# Fitting an antibody to the charged face of a dehydratase

How does an antibody grip a surface whose side chains are mostly content in water? This site mixed glutamates and arginines on two helices with small nonpolar patches and exposed backbone, so a binder had to make up for the water it displaced. The target was a putative pterin-4-alpha-carbinolamine dehydratase from the Terrabacteria group.

Target sequence: MALLTPEEIRARLTALPDWHLAADGIRKTYSFPDFRKAINFVNAVADIAEARQHHPEIAIRYNKVTLTSLSHDVGQVTERDLELAEQLEQIPL

Starting antibody Fv: VH: QVQLQQPGAELVKPGASVKLSCKASGYTSTNGTFNWVKQRPGQGLEWIGNIFLVEGYVNYNERFKSKATLTVDTSSSTAYMQLSSLTSDDSAVYYCARPGNRDGPIGYWGQGTLVTVSA VL: EIVMTQAAPSVPVTPGESVSISCRSSKSVEFSGGNSYLYWFLQRPGQSPQLLIYRASNRASGVPDRFSGSGSGTAFTLRISRVEAEDVGVYYCLQARELPLTFGAGTKLELK

This is the structural model for those sequences.
């Protein structure tokens, strides 16, 4: 898997609304009308993560879900993280 | 409810600089980008670049790298673009645009600022 | 840099009829997983551009269902069924697969 520079990662993130590069991976916080909708989204995230065998860190605070993705075997953001984010953006809300 | 407010027009002299503003309101997210787009009268659209709100990182279109400088004031949700060394080729409408909810990089557009460069 | 080509600079149409507008990219605009990062905008006279279609085939909020997008890879089509007078303007495609973001030159929809 080819290593990506922070510049390359940010160029890719231009197409992924509200995703940004943080110190511990690429990150996005989603907001929902209520807790139940937030949990429904998390279950959809889980289905995609299992299918890809690549799992984000998921933090849930009532109606907000923060996803952070990093390739721990490499210690940095890779194509796997960006591909995961692309798939997550297709989840119906 | 999401709005991008731009001044309507700027009249400037050749060789001067101008700083255009774009104020965002109605957003609940502090993430994402401000994008800038140029349109000469009667012509198409050119992407100038974007700036990430979180870290201030700027991606420039190489064609505008020496012309435009992008900045952001996160406390006021306002993006700025400074255009330097103005010539008549810089006379155009300049739009700011931001991502919508999953609508890609430029789902919402401001009204545009008409910059006229005249002696 | 990806060049976006809209071969027709204008398309005349009679109200009530359907029209298709084409856009081609010099390089695939897909990321992995098959998403085509291709977008359609309408700019009506005197107005800023308005997003119509995102990721090739998804209608933006508030856009009538007579607008539809199709295509993948390098070839894309915007279809407008039952054209109305308010549909007059210039249609642009945009790719967001890589930087710089690039637009097609536009296709002007004109009433006959």
């Amino acid at each position: 898997m080819a290593l990506l520079t922070p510049e390359e990662i940010r160029a890719r993130l231009t197409a992924l609304p509200d995703w940004h590069l943080a110190a511990d991976g690429i990150r996005k916080t989603y907001s929902f009308p209520d807790f139940r909708k937030a949990i429904n989204f998390v279950n959809a995230v889980a289905d995609i993560a299992e299918a890809r065998q690549h799992h984000p860190e998921i933090a849930i605070r009532y109606n907000k879900v923060t996803l952070t993705s990093l390739s721990h075997d490499v210690g940095q953001v890779t194509e796997r993280d960006l591909e995961l984010a692309e798939q997550l953006e297709q989840i119906p809300l | 409810q999401v709005q991008l407010q731009q001044p309507g027009a700027e009249l400037v002299k050749p060789g001067a600089s101008v700083k255009l503003s774009c104020k965002a309101s109605g957003y609940t997210s502090t993430n994402g980008t401000f994008n800038w787009v140029k349109q000469r009268p009667g012509q198409g659209l050119e992407w100038i670049g974007n700036i990430f709100l979180v870290e201030g990182y700027v991606n420039y279109n190489e064609r505008f790298k020496s012309k435009a400088t992008l900045t952001v004031d996160t406390s006021s949700s306002t993006a700025y673009m400074q255009l330097s060394s103005l010539t008549s080729d810089d006379s155009a409408v300049y739009y700011c645009a931001r991502p919508g909810n999953r609508d890609g990089p430029i789902g919402y557009w401001g009204q545009g600022t008409l910059v006229t460069v005249s002696a | 840099e990806i060049v976006m080509t809209q071969a027709a600079p204008s398309v005349p149409v009679t109200p009530g009829e359907s029209v298709s507008i084409s856009c081609r990219s010099s390089k695939s605009v897909e990321f992995s997983g098959g998403n085509s990062y291709l977008y359609w905008f309408l700019q009506r006279p005197g107005q800023s551009p308005q997003l119509l279609i995102y990721r090739a085939s998804n209608r933006a909020s508030g856009v009538p269902d007579r607008f539809s997008g199709s295509g993948s890879g390098t070839a894309f089509t915007l279809r407008i069924s039952r054209v109305e007078a308010e549909d007059v303007g210039v249609y642009y495609c945009l790719q967001a697969r890589e930087l710089p973001l690039t637009f097609g030159a536009g296709t002007k929809l004109e009433l006959k």

Numbering runs sequentially along each chain. Every structure was computed, and every effect came from a model's assessment of the interface rather than from measurement.

At the outset, the heavy-chain loops reached from target R10, T14 and H20 across to E89 and L93, while the first light-chain loop lay along target E83 and E86. Each trial made replacements in the best design so far, the parent.

## Trial 1

Heavy-chain G104D with light-chain N35K gave a large predicted loss. The light-chain asparagine had hydrogen-bonded to target E86, and the heavy-chain glycine had only grazed target P17. Lysine might look a natural partner for glutamate, but the variant could not be placed reliably, so no contacts explained the result. The parent stayed.

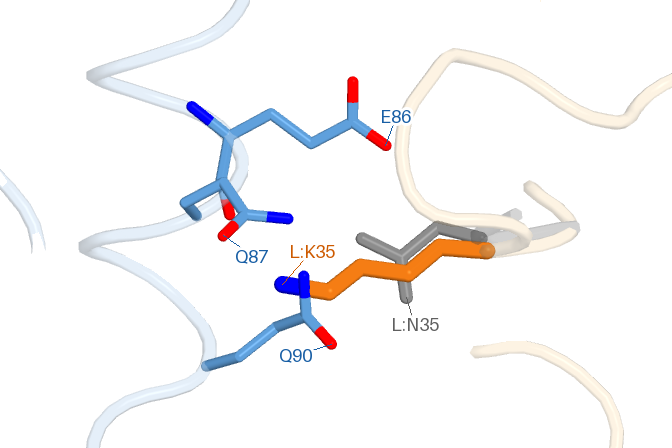
Light-chain N35K, laid onto the parent's pose near target E86, Q87 and Q90, with the old side chain gray, the new one orange and target residues blue. Throughout, dashed lines are the polar contacts of just the one model drawn; the description keeps to bonds found in a majority of the models.

## Trial 2

Heavy-chain N31D with light-chain N35I brought a predicted gain and became the parent. Heavy-chain D31 stayed against target D18 but gave up a hydrogen bond to target H20, which heavy-chain F52 now touched. Light-chain I35 lost the bond to target E86 and rested against both E86 and Q90. Even polar side chains have methylene groups for isoleucine to cover, which may have helped, though neither replacement was tested alone.

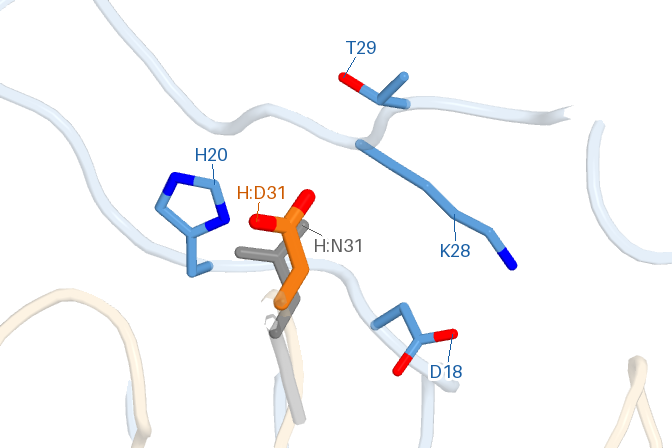
Heavy-chain N31D beside target D18, H20, K28 and T29.

## Trial 3

Heavy-chain T33Q/N101Q/R102T with light-chain L99V produced a predicted gain, and all four were carried forward. Heavy-chain Q33 bonded to the backbone of target T14, where threonine had made no steady contact. Heavy-chain N101 had only brushed target L93; the longer glutamine lay against target Y30 and L93, and the residue hydrogen-bonded to target K28 and the S31 backbone.

Heavy-chain T102 kept target L93 but surrendered arginine's backbone bonds and its salt bridge to target E89, whose backbone light-chain R55 now reached. Light-chain V99 kept target A11 and lost T14. Together, the new contacts apparently outweighed the old.

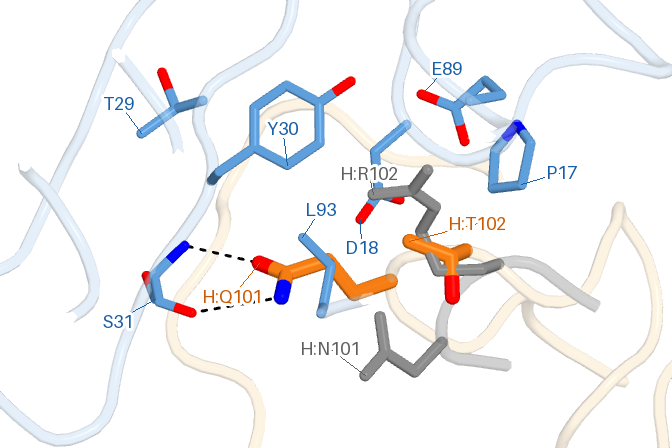
Heavy-chain N101Q/R102T among target residues including Y30, S31, E89 and L93.

## Trial 4

Heavy-chain Q101I/T102Y led to a predicted loss. Isoleucine made none of glutamine's hydrogen bonds and only skimmed the surface. Tyrosine covered target P92 and L93 and bonded to the L93 backbone, but that seemingly fell short of compensating. Light-chain R55 also let go of target E89.

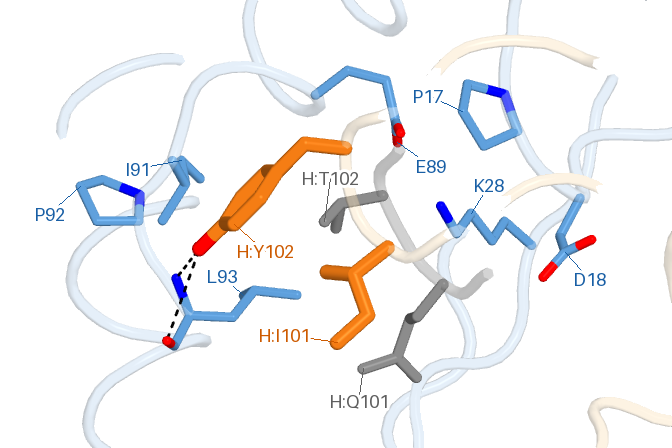
Heavy-chain Q101I/T102Y near target P17, K28, E89, P92 and L93.

## Trial 5

With heavy-chain S29T/Y57W/R98N and light-chain I35L, the predicted loss was large. In the parent, heavy-chain Y57 had covered target E7 and R10, light-chain I35 had covered target E86 and Q90, and the other two had just reached target D18. No dependable arrangement emerged for the variant, leaving the cause unresolved.

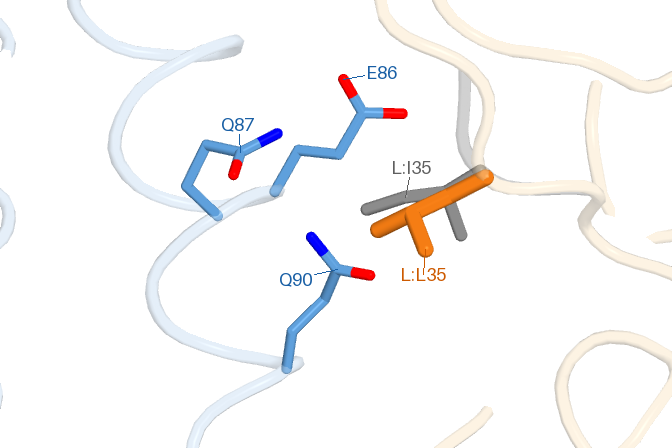
Light-chain I35L, superimposed on the parent's pose beside target E86, Q87 and Q90.

## Trial 6

Heavy-chain D31E/N59G left the prediction essentially unchanged, and the parent was retained. The aspartate by now met target H20 and the T29 backbone; glutamate kept both and added a further bond to T29. Glycine removed asparagine's hydrogen bonds to target T14 and the R10 backbone. Perhaps the effects cancelled, or perhaps neither mattered much.

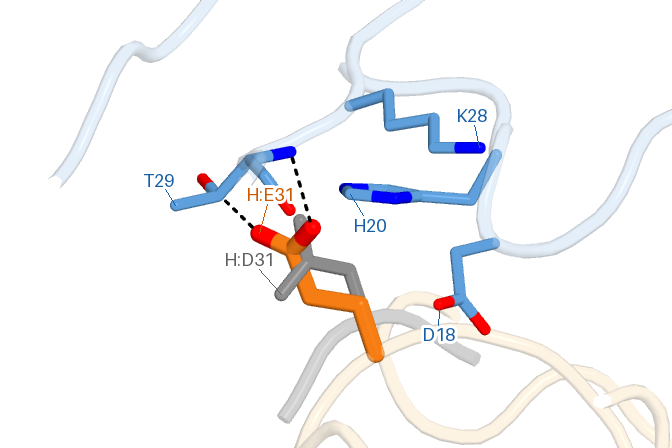
Heavy-chain D31E with target D18, H20, K28 and T29.

## Trial 7

Heavy-chain Q101P with light-chain I35N resulted in a predicted loss. Proline, with neither a backbone NH nor a polar side chain, reduced glutamine's network to a faint touch on target L93. The restored asparagine recovered its bond to target E86 but left Q90, and light-chain R55 lost target E89. Either replacement could have been responsible.

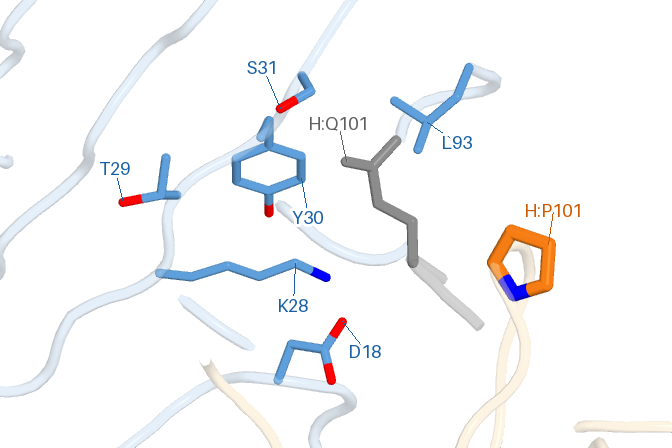
Heavy-chain Q101P near target K28, Y30, S31 and L93.

## Trial 8

Heavy-chain E55D with light-chain F31S yielded a predicted gain, making this the new parent. Heavy-chain E55 had been lying against target L21, whereas the shorter aspartate formed a salt bridge with target R10. Light-chain F31 had leaned on target R12 and E86; serine hydrogen-bonded to E86 instead, and light-chain R55 gained a bond to target Q90. Both replacements gave a charged target group a polar partner, a plausible reason for their joint benefit.

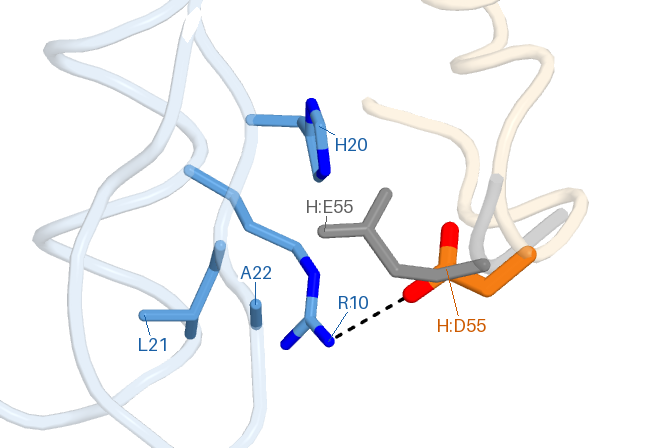
Heavy-chain E55D beside target R10, H20, L21 and A22.

## Trial 9

Heavy-chain D55I with light-chain R97T caused a large predicted loss. Isoleucine could not pair with target R10 and scarcely reached L21, while heavy-chain Y57 lost target E7. Threonine removed a positive charge from beside target R12 but made no lasting contact. Any relief from repulsion was apparently too small to offset what went missing, including the salt bridge.

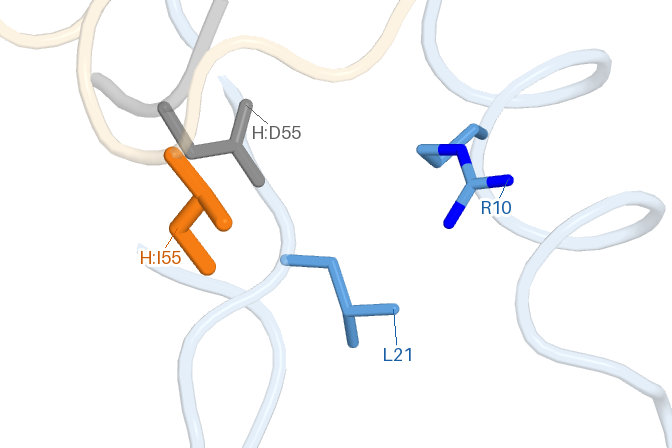
Heavy-chain D55I with target R10 and L21.

## Trial 10

For heavy-chain V54S with light-chain I35R, the outcome was a large predicted loss. Serine still met target H20, though with less nonpolar surface than valine. Arginine touched target E86 without forming a salt bridge, and both it and light-chain R55 lacked the parent's contacts with target Q90. These modest changes only partly accounted for so large an effect.

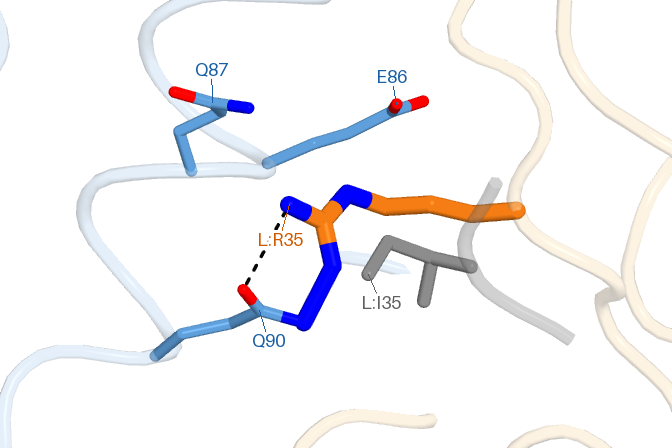
Light-chain I35R beside target E86, Q87 and Q90.

## Trial 11

Heavy-chain Y27K/N50S/Y57N with light-chain Y37H came out as a predicted loss. Heavy-chain K27 and S50 lacked their predecessors' hydrogen bonds to target D18 and T14, respectively. Heavy-chain N57 kept target R10 but not E7, and light-chain H37 still bonded to target E86 with less packing. The heavy-chain D55 salt bridge vanished too, so the cost may have been spread widely.

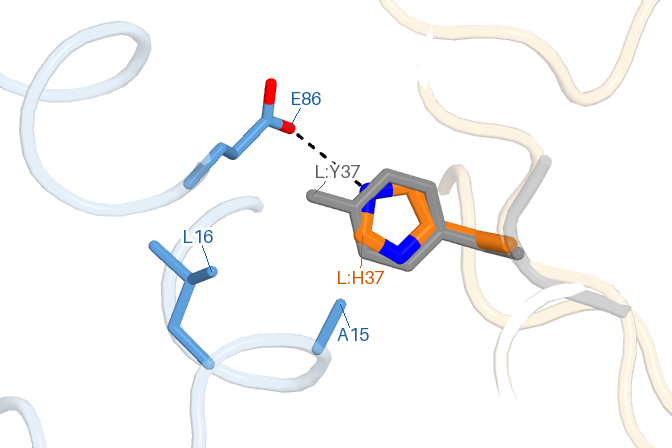
Light-chain Y37H with target A15, L16 and E86.

## Trial 12

Heavy-chain G32W/F52Y gave a predicted loss. Tryptophan, despite its bulk, engaged target D18 no more than glycine had. Tyrosine bonded to the backbone of target R10 and T14, but phenylalanine's contact with target L13 disappeared, as did the bond from heavy-chain N50 to target T14. Accommodating the hydroxyl may have disturbed a better arrangement.

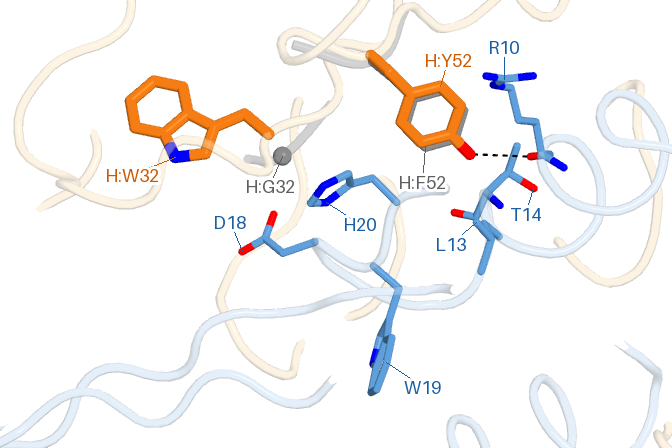
Heavy-chain G32W/F52Y among target R10, L13, T14, D18, W19 and H20.

## Trial 13

Heavy-chain Y57A/P99A made no appreciable predicted difference and was not adopted. Heavy-chain A57 lost target E7 but still touched R10, and heavy-chain A99 met target P17 as proline had. Neither ring seemed essential, even though both sat in the interface.

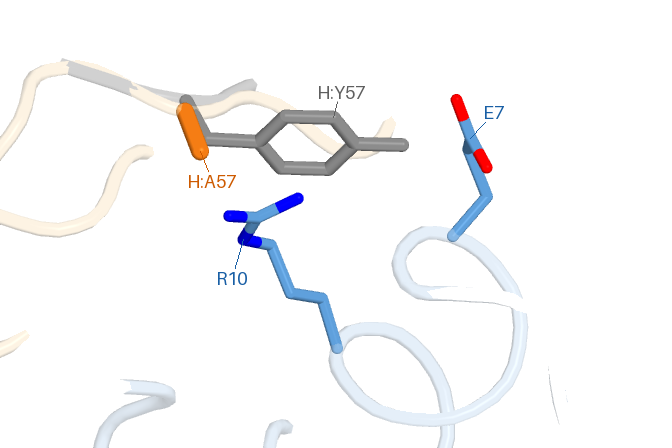
Heavy-chain Y57A beside target E7 and R10.

## Trial 14

Heavy-chain D55N/G100L with light-chain S31V/Y39T brought a large predicted loss. These replacements removed the charge that paired with target R10 and the hydroxyl that bonded to target E86. Heavy-chain G100 and light-chain Y39 had made only glancing contacts. The variant's placement was too uncertain to show which change mattered.

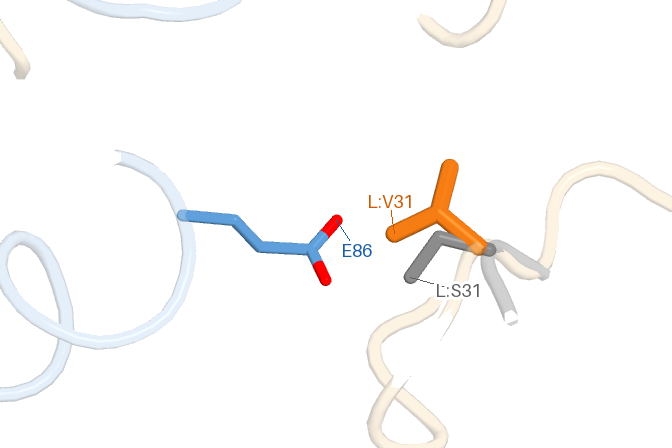
Light-chain S31V, overlaid on the parent's pose next to target E86.

## Trial 15

Heavy-chain D55E/N59D ended in a predicted loss. Glutamate preserved the salt bridge to target R10. Heavy-chain D59 kept the bond to target T14 but lost the one to the R10 backbone, consistent with a carboxylate lacking asparagine's donor. Since glycine there had been tolerated in trial 6, the added charge or the longer heavy-chain E55 seemed likelier causes than the missing bond alone.

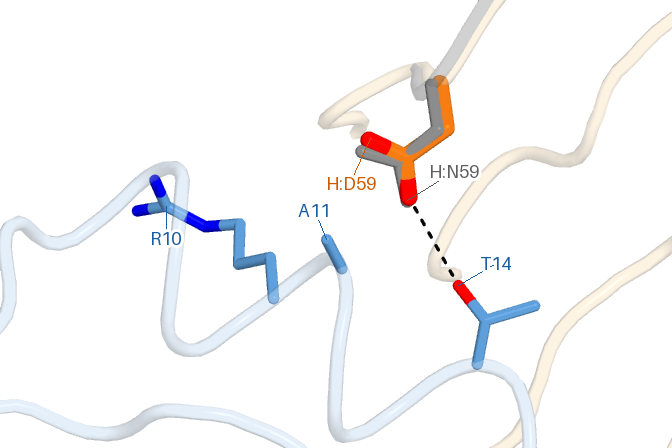
Heavy-chain N59D with target R10, A11 and T14.

## Trial 16

Heavy-chain F52K with light-chain L101F produced a large predicted loss. Lysine reached the backbone of target W19 but abandoned the ring's packing against target R10 and L13. Nearby, heavy-chain N50, D55 and Y57 each lost a contact, suggesting that the ring had supported its neighbours. Light-chain F101 still met target T14, though its added bulk could have contributed.

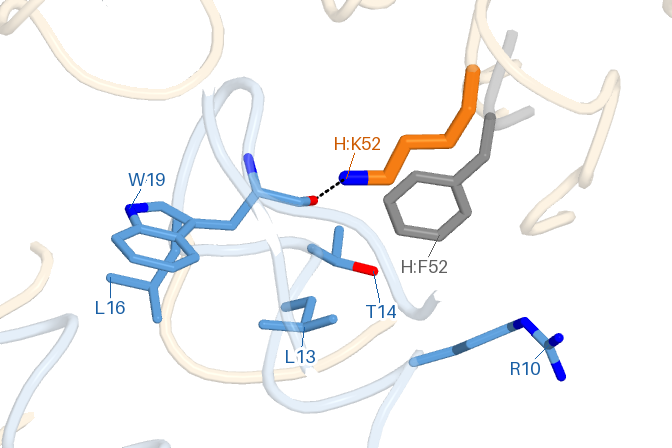
Heavy-chain F52K among target R10, L13, T14, L16 and W19.

## Trial 17

Heavy-chain S29E with light-chain S31A registered a predicted loss. Heavy-chain E29 reached target T29 and formed a salt bridge with target K64, where serine had no steady partner. However, light-chain A31 could not hydrogen-bond to target E86, and light-chain R55 lost target Q90. The new ion pair was apparently worth less than those bonds.

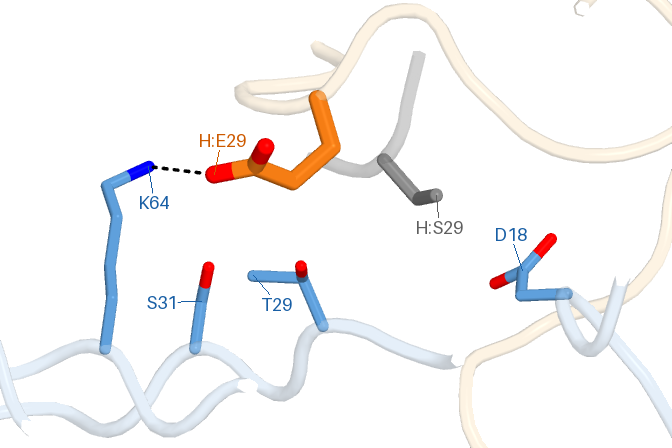
Heavy-chain S29E near target D18, T29, S31 and K64.

## Trial 18

Heavy-chain N59D with light-chain I35T led to a predicted loss. Aspartate again lost the bond to the target R10 backbone. Threonine stayed against target E86 and hydrogen-bonded to Q90 in place of packing, while light-chain R55 lost its own bond there. Both trials containing heavy-chain N59D had now fared worse, although neither isolated it.

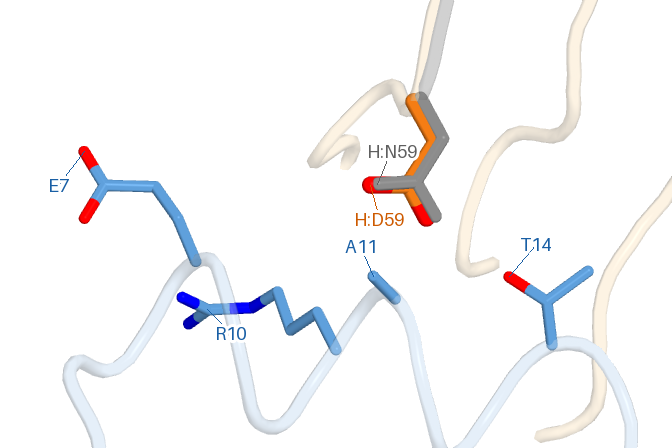
Heavy-chain N59D beside target E7, R10, A11 and T14.

## What this target wanted

The best design came from trial 8, with a confidently modelled interface and a large predicted gain over the start. It carried heavy-chain N31D/T33Q/E55D/N101Q/R102T and light-chain F31S/N35I/L99V.

Final sequence: VH: QVQLQQPGAELVKPGASVKLSCKASGYTSTDGQFNWVKQRPGQGLEWIGNIFLVDGYVNYNERFKSKATLTVDTSSSTAYMQLSSLTSDDSAVYYCARPGQTDGPIGYWGQGTLVTVSA VL: EIVMTQAAPSVPVTPGESVSISCRSSKSVESSGGISYLYWFLQRPGQSPQLLIYRASNRASGVPDRFSGSGSGTAFTLRISRVEAEDVGVYYCLQAREVPLTFGAGTKLELK

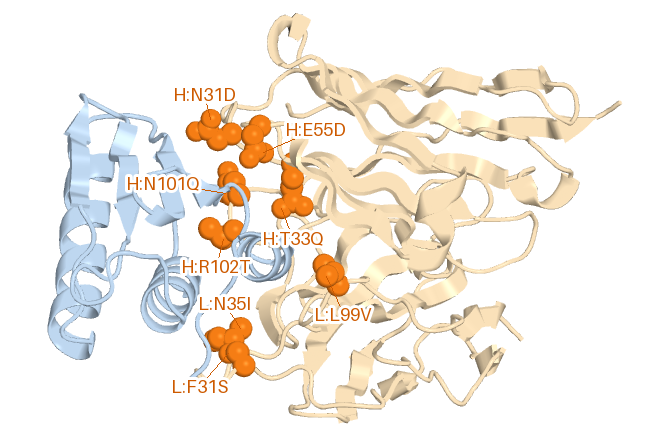
The whole final complex, with the target pale blue, the binder pale orange and side chains that differ from the start as orange spheres.

Because replacements always came in groups, the lessons for single positions remained inferences. Around target R10, L13 and T14, the predictions favored a nonpolar ring at heavy-chain F52, a short acid at heavy-chain D55, and neutral amides at heavy-chain Q33, N50 and, less clearly, N59. Along target E83 to Q90, they favored hydroxyls at light-chain S31, S32 and Y37, branched nonpolar packing at light-chain I35, and hydrogen bonds from light-chain R55. Near target L93, they preferred heavy-chain Q101 with T102, although the glutamine's earlier contacts were not among those of the final interface. Heavy-chain Y57 and P99 tolerated alanine.

The predictions went against designs that put a positive charge at light-chain 35 or heavy-chain 52, added an acid at heavy-chain 59, or removed the heavy-chain 55 charge or the light-chain 31 hydroxyl. On this charged face, they favored well-placed hydrogen bonds and close packing over simply adding opposite charges.